# Fitting a nanobody to the sheet of Gar1

How does a binder cover a greasy patch without stranding the charges around it? This site on Gar1, a component of the H/ACA RNA-protein complex, exposes phenylalanines, valines and a leucine on its strands, with arginines and aspartates close by. Shielding the nonpolar groups from water is favorable, but burying a charge is costly unless it finds a partner.

Target sequence: MRRVGTVVRTAQGLAVLRADESDESHDTDDPDDRYRDEIGTPVLDDSLEEVGRVVDVFGPVDRPFLAVTPDDDVHLPSLVGGTLYAR

Starting nanobody: QVQLVESGGALVQPGGSLRLSCAASGFTSDYLSMSWYRQAPGKEREWVAAINRGGGITSYEDSVKGRFTISRDDARNTVYLQMNSLKPEDTAVYYCARWVLEGGEPKLYWGQGTQVTVSS

Predicted complex (target, then binder):
Amino acid sequence: MRRVGTVVRTAQGLAVLRADESDESHDTDDPDDRYRDEIGTPVLDDSLEEVGRVVDVFGPVDRPFLAVTPDDDVHLPSLVGGTLYAR
Amino acid sequence: QVQLVESGGALVQPGGSLRLSCAASGFTSDYLSMSWYRQAPGKEREWVAAINRGGGITSYEDSVKGRFTISRDDARNTVYLQMNSLKPEDTAVYYCARWVLEGGEPKLYWGQGTQVTVSS
Repeated sequence: MRRVGTVVRTAQGLAVLRADESDESHDTDDPDDRYRDEIGTPVLDDSLEEVGRVVDVFGPVDRPFLAVTPDDDVHLPSLVGGTLYAR
Repeated sequence: QVQLVESGGALVQPGGSLRLSCAASGFTSDYLSMSWYRQAPGKEREWVAAINRGGGITSYEDSVKGRFTISRDDARNTVYLQMNSLKPEDTAVYYCARWVLEGGEPKLYWGQGTQVTVSS
């Protein structure tokens, strides 16, 4: 189980996560390289229940945002403030 | 000026195929994936497919896996959605979409949409 990020808001039917800060070098910063395996990844809440999947990665290279589309039965606003995880 | 323009929507019979196109312009960031969404009558907009920058990684909503293929042509700033084996439940307005940051705040841009109708 690895931490993906914290839900900072919802927007247009998606959860927007902020990834954790990184100590990585700025000389080779490419968010697609760092987070490209995250697109399509299912994510889980604190109760280890699957709540959605990552559909987009954007923003600063060293600490990007991720967009998560919720599963059909998920109450999207209840995710705000929580941490989401991936296997 | 940021702009996304979808095209290719049509009326087709069940089992038919369509290819949607999304032309993008005015975006300054090169590090973001592109996505397709759809909105059926009376439903909320839902994610359909995504493709990373460079095109090496794709992902699909479970109900379209094996039938839809997302691709991109970076020389034309265009993303495609090839839709095969279409079903009536695929009837929706299809939007391409891209995230940008405005003043540090995430904002999702999408176009006007293109109507796909699957009906016998």

Residues are numbered sequentially along each chain, without an antibody numbering scheme. All structures and binding outcomes here are computed rather than measured. Each trial alters the working design, meaning the best one so far, and is compared with it.

## Trial 1: S33->M + S59->F + L101->I

Which way does S33->M + S59->F + L101->I shift affinity? Downward; predicted affinity drops, and the starting design stays.

Binder S33, in CDR1, hydrogen-bonds to target D56, which methionine is poorly equipped to do. In CDR2, small S59 becomes bulky, while in CDR3, L101 changes its branching against target F58, G59, P60 and F65. The variant cannot be placed reliably, and any of these changes could be responsible.

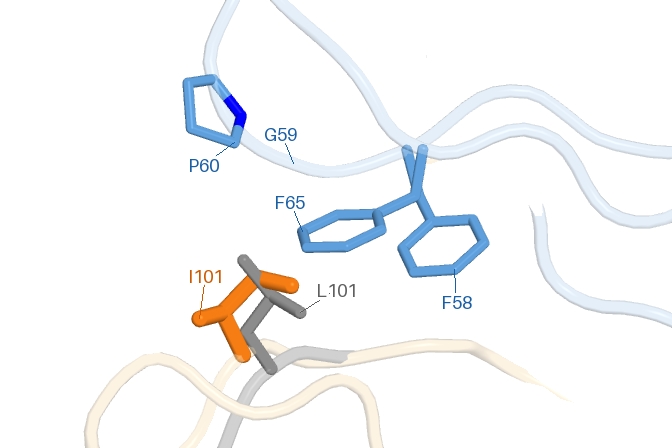
Binder L101->I beside target F58, G59, P60 and F65, with the old side chain gray, the new one orange and target residues blue. Only one of the repeated predictions is pictured each time, with dashes for its possible hydrogen bonds; some don't hold up in repeat predictions, and the text doesn't count them.

## Trial 2: S59->I + L108->S

Is S59->I + L108->S good or bad for binding? Bad, by prediction, so neither is kept.

Binder S59 grazes target I39, G40 and R53, and L108 in CDR3 rests against target Q12. Isoleucine may crowd the first spot while serine gives up packing at the second, but the new arrangement is too uncertain to tell.

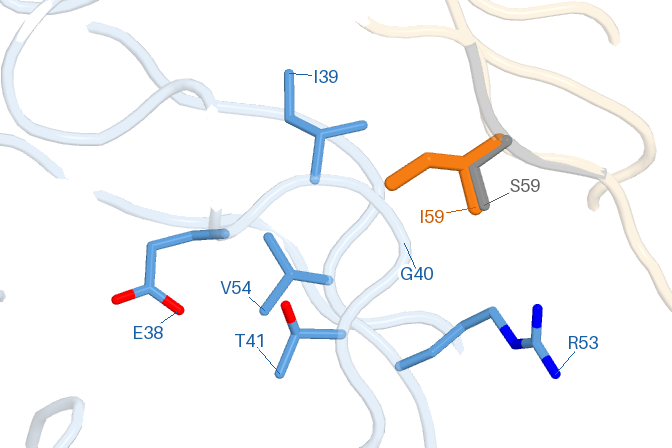
Binder S59->I, overlaid on the earlier pose, near target I39, G40 and R53.

## Trial 3: L32->P + W99->G + L108->D

If we make L32->P + W99->G + L108->D, do we lose affinity? Yes, computed affinity falls, and the set is discarded.

W99 in the binder's CDR3 spreads across target A11, L14, V16, D56, F58 and A67, and glycine removes its entire side chain. Proline replaces a CDR1 leucine lying against target F58, and aspartate brings charge toward target Q12. No dependable complex emerges to distinguish these costs.

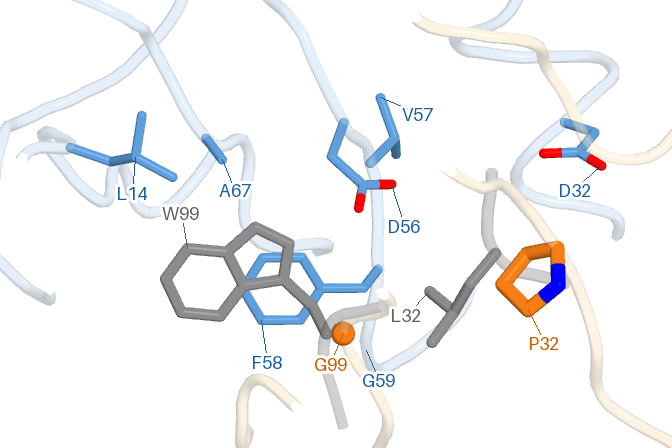
Binder W99->G + L32->P, overlaid on the earlier pose, with target L14, D56, F58 and A67.

## Trial 4: L32->K + S59->I + L108->D

Does L32->K + S59->I + L108->D raise, lower or preserve binding? It lowers predicted binding greatly, so the starting design stands.

The binder leucines meeting target F58 and Q12 both become charged, and position 59 grows beside target I39. Stripping water from the new charges could be expensive, though the variant's contacts are unresolved.

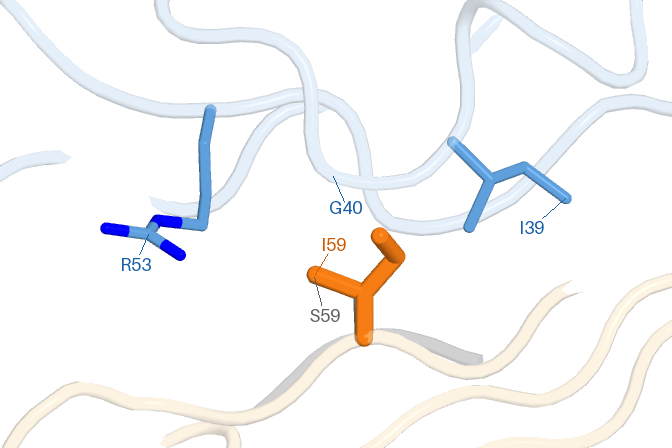
Binder S59->I, superimposed on the earlier pose, beside target I39, G40 and R53.

## Trial 5: D30->S + G56->N + S59->G

Would D30->S + G56->N + S59->G make the nanobody bind any differently? Yes, more strongly in the prediction, and this becomes the working design.

Binder position 30, in CDR1, has no lasting contact before or after. In CDR2, N56 now brushes target R36, and G59 grazes only target I39. Binder N52 settles against target D32, while Y60 loses its backbone hydrogen bond to target R53 and L108 eases away from target Q12. A smaller residue at 59 may let CDR2 sit better, but no substitution is tested alone.

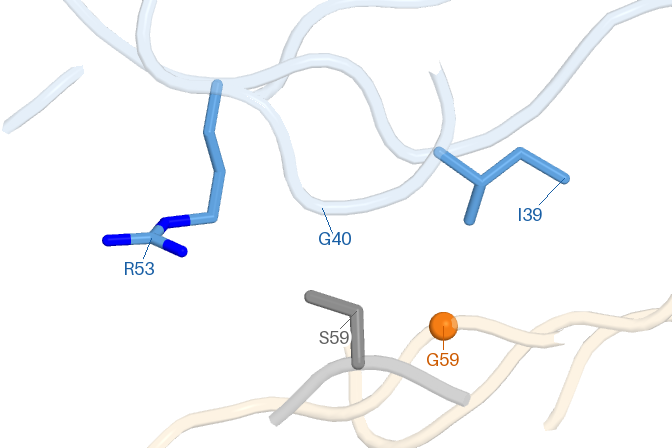
Binder S59->G near target I39, G40 and R53.

## Trial 6: L108->D

Does L108->D help or harm binding? It harms predicted binding severely and is dropped.

Binder L108 now only skims target Q12 and L14, yet with aspartate there the nanobody has no clear placement. A carboxylate may be costly to shelter beside nonpolar target L14. A light contact evidently does not mean that any side chain will do.

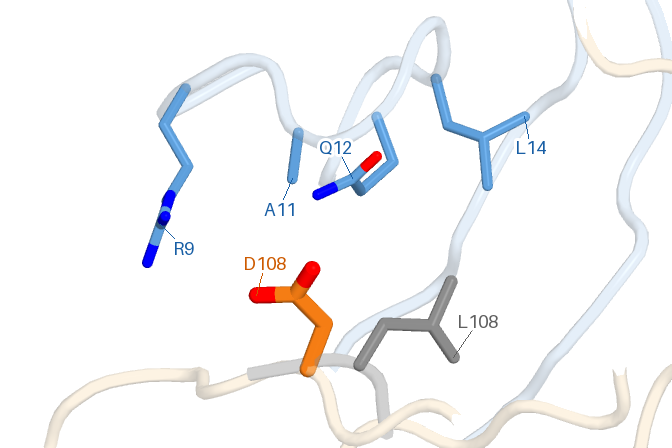
Binder L108->D with target R9, A11, Q12 and L14.

## Trial 7: S35->R + R53->K + E105->R

In which direction does S35->R + R53->K + E105->R move affinity? Sharply downward, as modelled; the working design is unchanged.

Binder E105 in CDR3 forms a salt bridge with target R9, so arginine would turn attraction into repulsion. Lysine may not reproduce the bridge from binder R53, in CDR2, to target D32. At CDR1 position 35, arginine could pair with target D56 but may be too large. Without a trustworthy structure, these remain guesses.

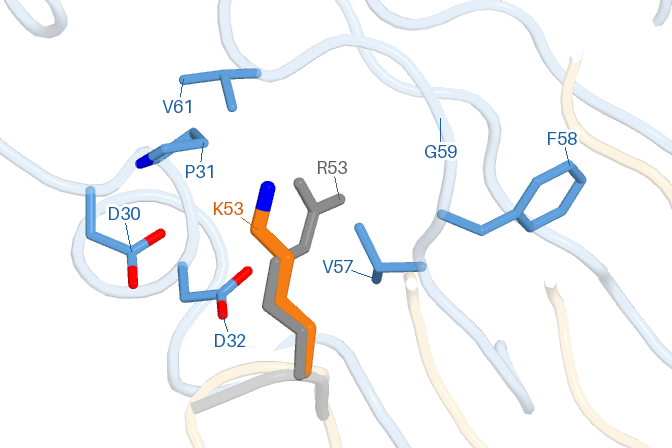
Binder R53->K, overlaid on the earlier pose, near target D30, D32 and V61.

## Trial 8: G59->V + L101->M

Good or bad for binding: G59->V + L101->M? Very bad, in the computed comparison, and both are left behind.

Valine adds a branched side chain where binder G59 approaches target I39. Methionine puts a more flexible chain where L101 fits against target G59, P60 and F65. Crowding or looser packing could explain the loss, but the binding geometry is uncertain.

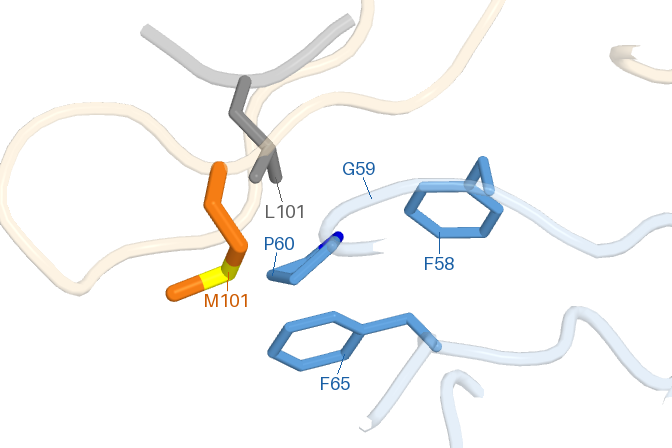
Binder L101->M beside target F58, G59, P60 and F65.

## Trial 9: I57->D

If we make I57->D, do we lose affinity? No, we gain a great deal of predicted affinity, and D57 enters the working design.

Binder I57, in CDR2, lies against target D32 and R36. Aspartate instead meets target D37 and I39 and hydrogen-bonds to the D37 backbone. Binder framework residue W47 gains a hydrogen bond to the backbone of target V55, while N52 leaves target D32. The new bonds and shifted seating may outweigh the repulsion between the neighboring aspartates.

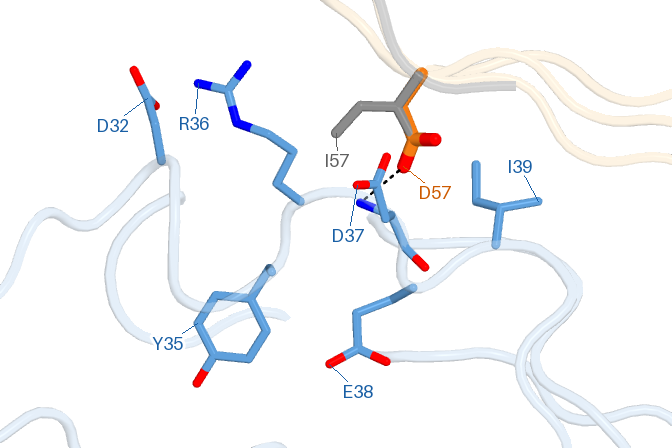
Binder I57->D among target D32, R36, D37 and I39.

## Trial 10: D57->T + L101->V

Is binding raised, lowered or preserved by D57->T + L101->V? Lowered, according to the prediction, so binder D57 and L101 stay.

Threonine only grazes target D37 and I39, and the hydrogen bonds from binder positions 57 and 47 to the target backbone disappear. The shorter valine touches target F58 and F65 but no longer G59 or P60. Either change could account for the decline.

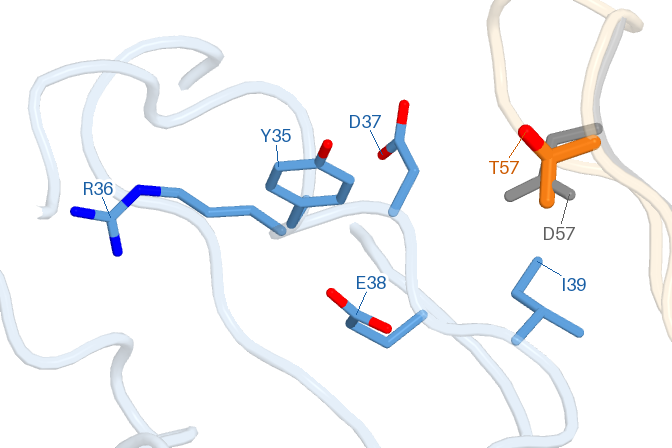
Binder D57->T near target R36, D37 and I39.

## Trial 11: L101->W + P106->I + L108->W

Would L101->W + P106->I + L108->W change how tightly the nanobody binds? Yes, it is expected to bind more weakly, and the set is not kept.

In CDR3, W101 retains leucine's partners, and W108 covers target R9, A11 and Q12. However, replacing binder P106 loses a backbone hydrogen bond to target R9 and contact with target V16, and W47 loses its bond to target V55. Proline's rigidity may matter more than the added surface, though its effect is not isolated.

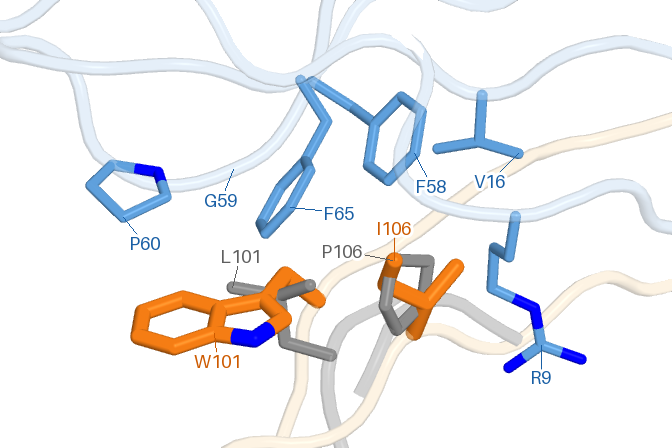
Binder L101->W + P106->I with target R9, V16, F58, P60 and F65.

## Trial 12: W99->L

Plainly put, does W99->L help or harm? It harms modelled binding, so tryptophan stays.

Binder W99 spans target A11, V16, D56, F58 and A67, whereas leucine reaches only D56 and F58. Binder W47 and P106 also lose contacts, despite some gains such as a hydrogen bond from N56 to target D33. This part of the sheet seems to need the ring's breadth as well as its nonpolar character.

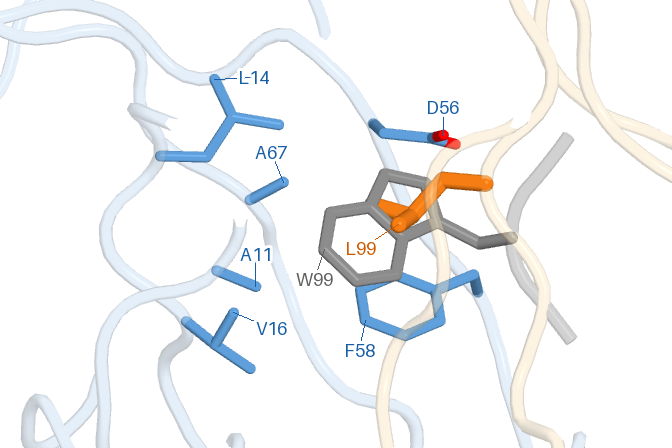
Binder W99->L over target A11, V16, D56, F58 and A67.

## Trial 13: G103->D + L108->D

Which way should affinity go with G103->D + L108->D? Far downward, by prediction; neither is retained.

Binder position 103, in CDR3, makes no persistent contact either way. D108 merely brushes target A11 and Q12, and framework W110 and W47 lose their hydrogen bonds to target Q12 and V55, respectively. Since L108->D alone is so damaging in trial 6, it is the likelier cause.

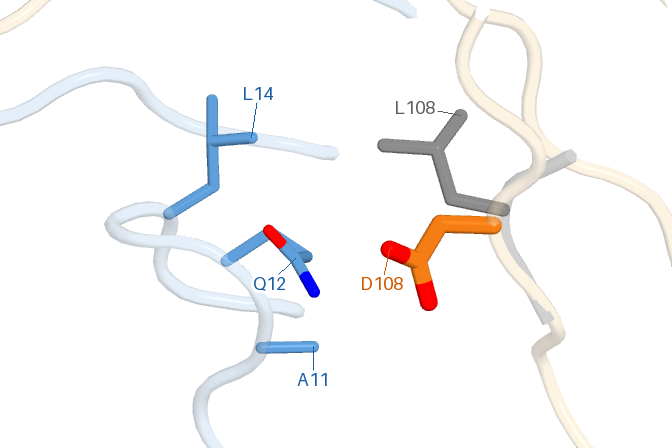
Binder L108->D beside target A11, Q12 and L14.

## Trial 14: G59->V + P106->E + L108->A

Is G59->V + P106->E + L108->A good or bad for binding? Very bad, as computed, and the working design stands.

Glutamate puts a charge where binder P106 nestles against target V16, F58 and F65. Valine adds bulk near target I39, and alanine shortens the side chain near target Q12. Each is a plausible liability, but no reliable structure shows which dominates.

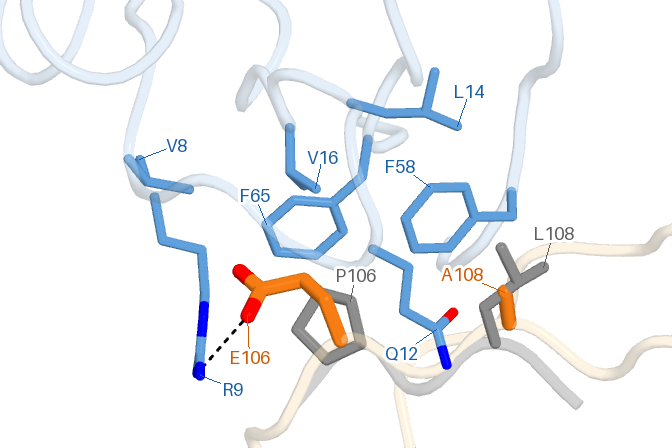
Binder P106->E + L108->A with target R9, Q12, V16, F58 and F65.

## Trial 15: K107->A

If we make K107->A, do we lose affinity? No, predicted affinity is about the same, and the working design keeps K107.

Neither lysine nor alanine at this CDR3 position holds a contact with the target. Binder D57 picks up packing against target R36 without evident benefit. The lysine side chain appears to contribute little.

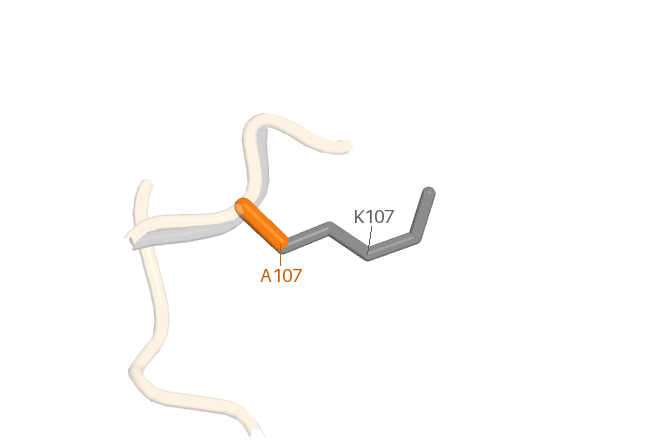
Binder K107->A, with no target residue close enough to draw.

## Trial 16: D57->G + G104->I

Does D57->G + G104->I raise, lower or preserve binding? It raises predicted binding, and both substitutions join the working design.

Glycine gives up the hydrogen bond to target D37 but also removes the like-charge pairing, leaving light contact with target R36 and I39. Binder N56 gains a hydrogen bond to target D33, and binder R53 trades its bond to target G59 for packing against target D32. In CDR3, G104 grazes target F65, whereas I104 has no lasting partner. A more pliable CDR2 may help, but the contacts do not settle which substitution matters.

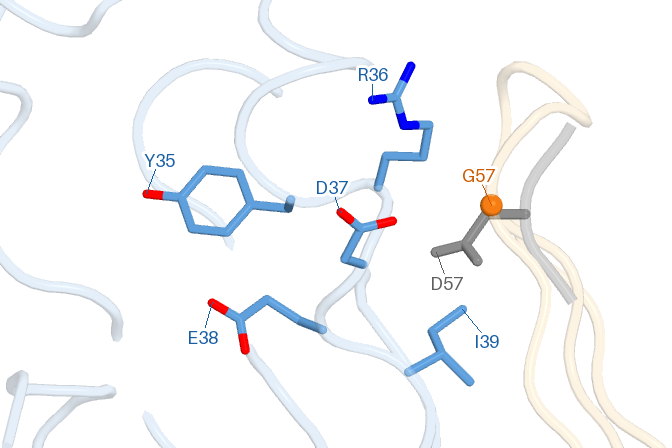
Binder D57->G near target R36, D37 and I39.

## Trial 17: S33->D

Would S33->D bind any differently from the working design? Yes, more weakly in the prediction, so serine remains.

Binder S33 hydrogen-bonds to target D56 and the backbone of target V57. Aspartate loses those bonds and sets its negative charge beside D56. This spot appears to favor a neutral hydrogen-bond donor.

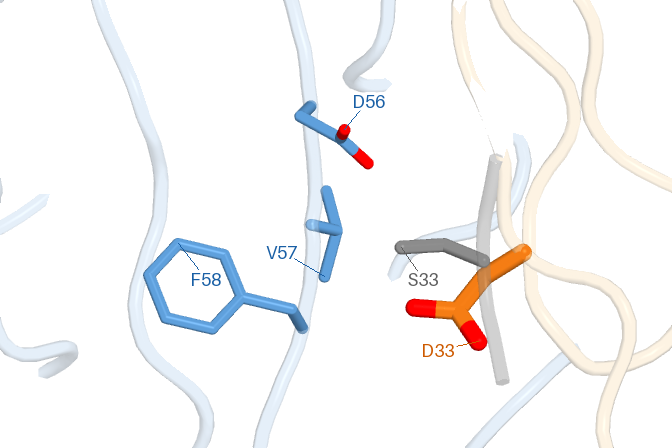
Binder S33->D with target D56, V57 and F58.

## Trial 18: S35->N

Does S35->N help or harm binding? It does great harm to computed binding and is rejected.

Binder S35 lightly touches target V55 and D56, and asparagine hydrogen-bonds to the V55 backbone and to D56. Meanwhile, binder W47 loses its own bond to V55, and both W47 and A50 leave target I39. The larger side chain may win its bonds by displacing more valuable neighbors.

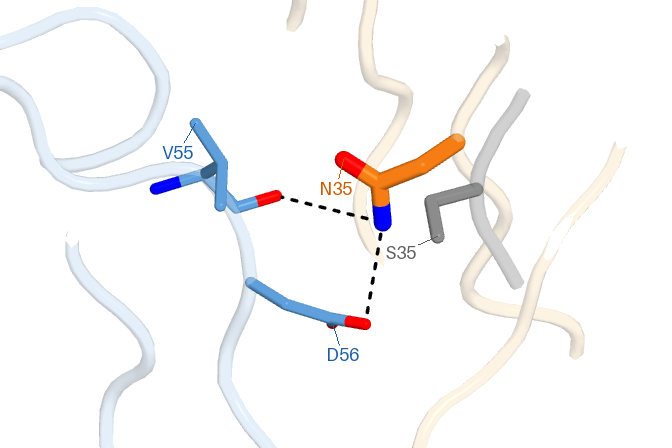
Binder S35->N beside target V55 and D56.

## Trial 19: E105->L

In which direction does E105->L shift affinity? Neither; predicted affinity is essentially unchanged, and E105 stays.

The binder's salt bridge to target R9 gives way to leucine packing against the same arginine, and binder W47 gains contact with target R53. A salt bridge competes with hydration, so nonpolar contact may be worth about as much here.

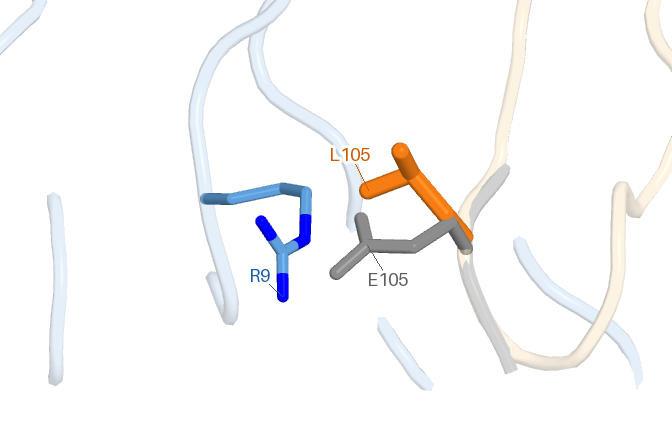
Binder E105->L next to target R9.

## The resulting design: D30->S + G56->N + I57->G + S59->G + G104->I

The best design overall comes from trial 16. It is predicted to bind far better than the start, and its interface is modelled with confidence.

Final sequence: QVQLVESGGALVQPGGSLRLSCAASGFTSSYLSMSWYRQAPGKEREWVAAINRGGNGTGYEDSVKGRFTISRDDARNTVYLQMNSLKPEDTAVYYCARWVLEGIEPKLYWGQGTQVTVSS

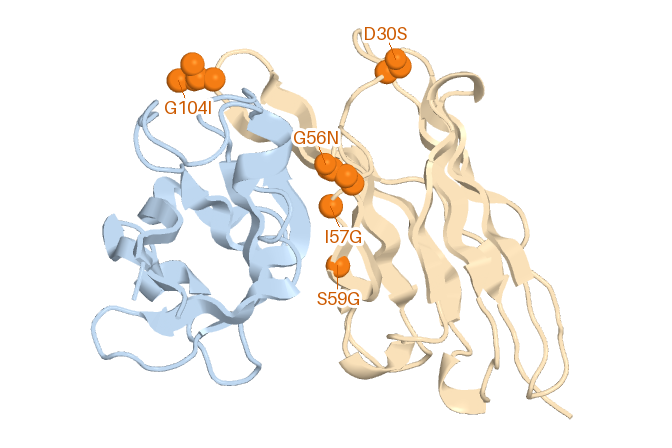
The whole final complex, with the target pale blue, the binder pale orange and side chains that differ from the start as orange spheres.

## What Gar1 wants from a binder

The predictions favor a nonpolar CDR3 surface over target V16, F58 and F65. A broad aromatic at binder position 99 has direct support. L101 and P106 complete the patch, although their replacements are tried only in combinations. Position 108 is best left as leucine, and aspartate there is especially costly. Position 107 tolerates alanine, and 105 can meet target R9 with either glutamate or leucine.

Around this patch, the favored design pairs the hydroxyl of binder S33 with target D56, N56 with target D33, D62 with target R53, and W110 with target Q12. Binder W47 lies across target I39, G40 and V55 and hydrogen-bonds to the V55 backbone. Glycines at binder positions 57 and 59 suit the neighboring loop, though each arrives with other substitutions, and aspartate also outperforms isoleucine at 57.

The predictions argue against a negative charge at binder position 33, enlarging S35 and, less certainly, bulk at 59. They suggest judging any added contact by what it displaces nearby.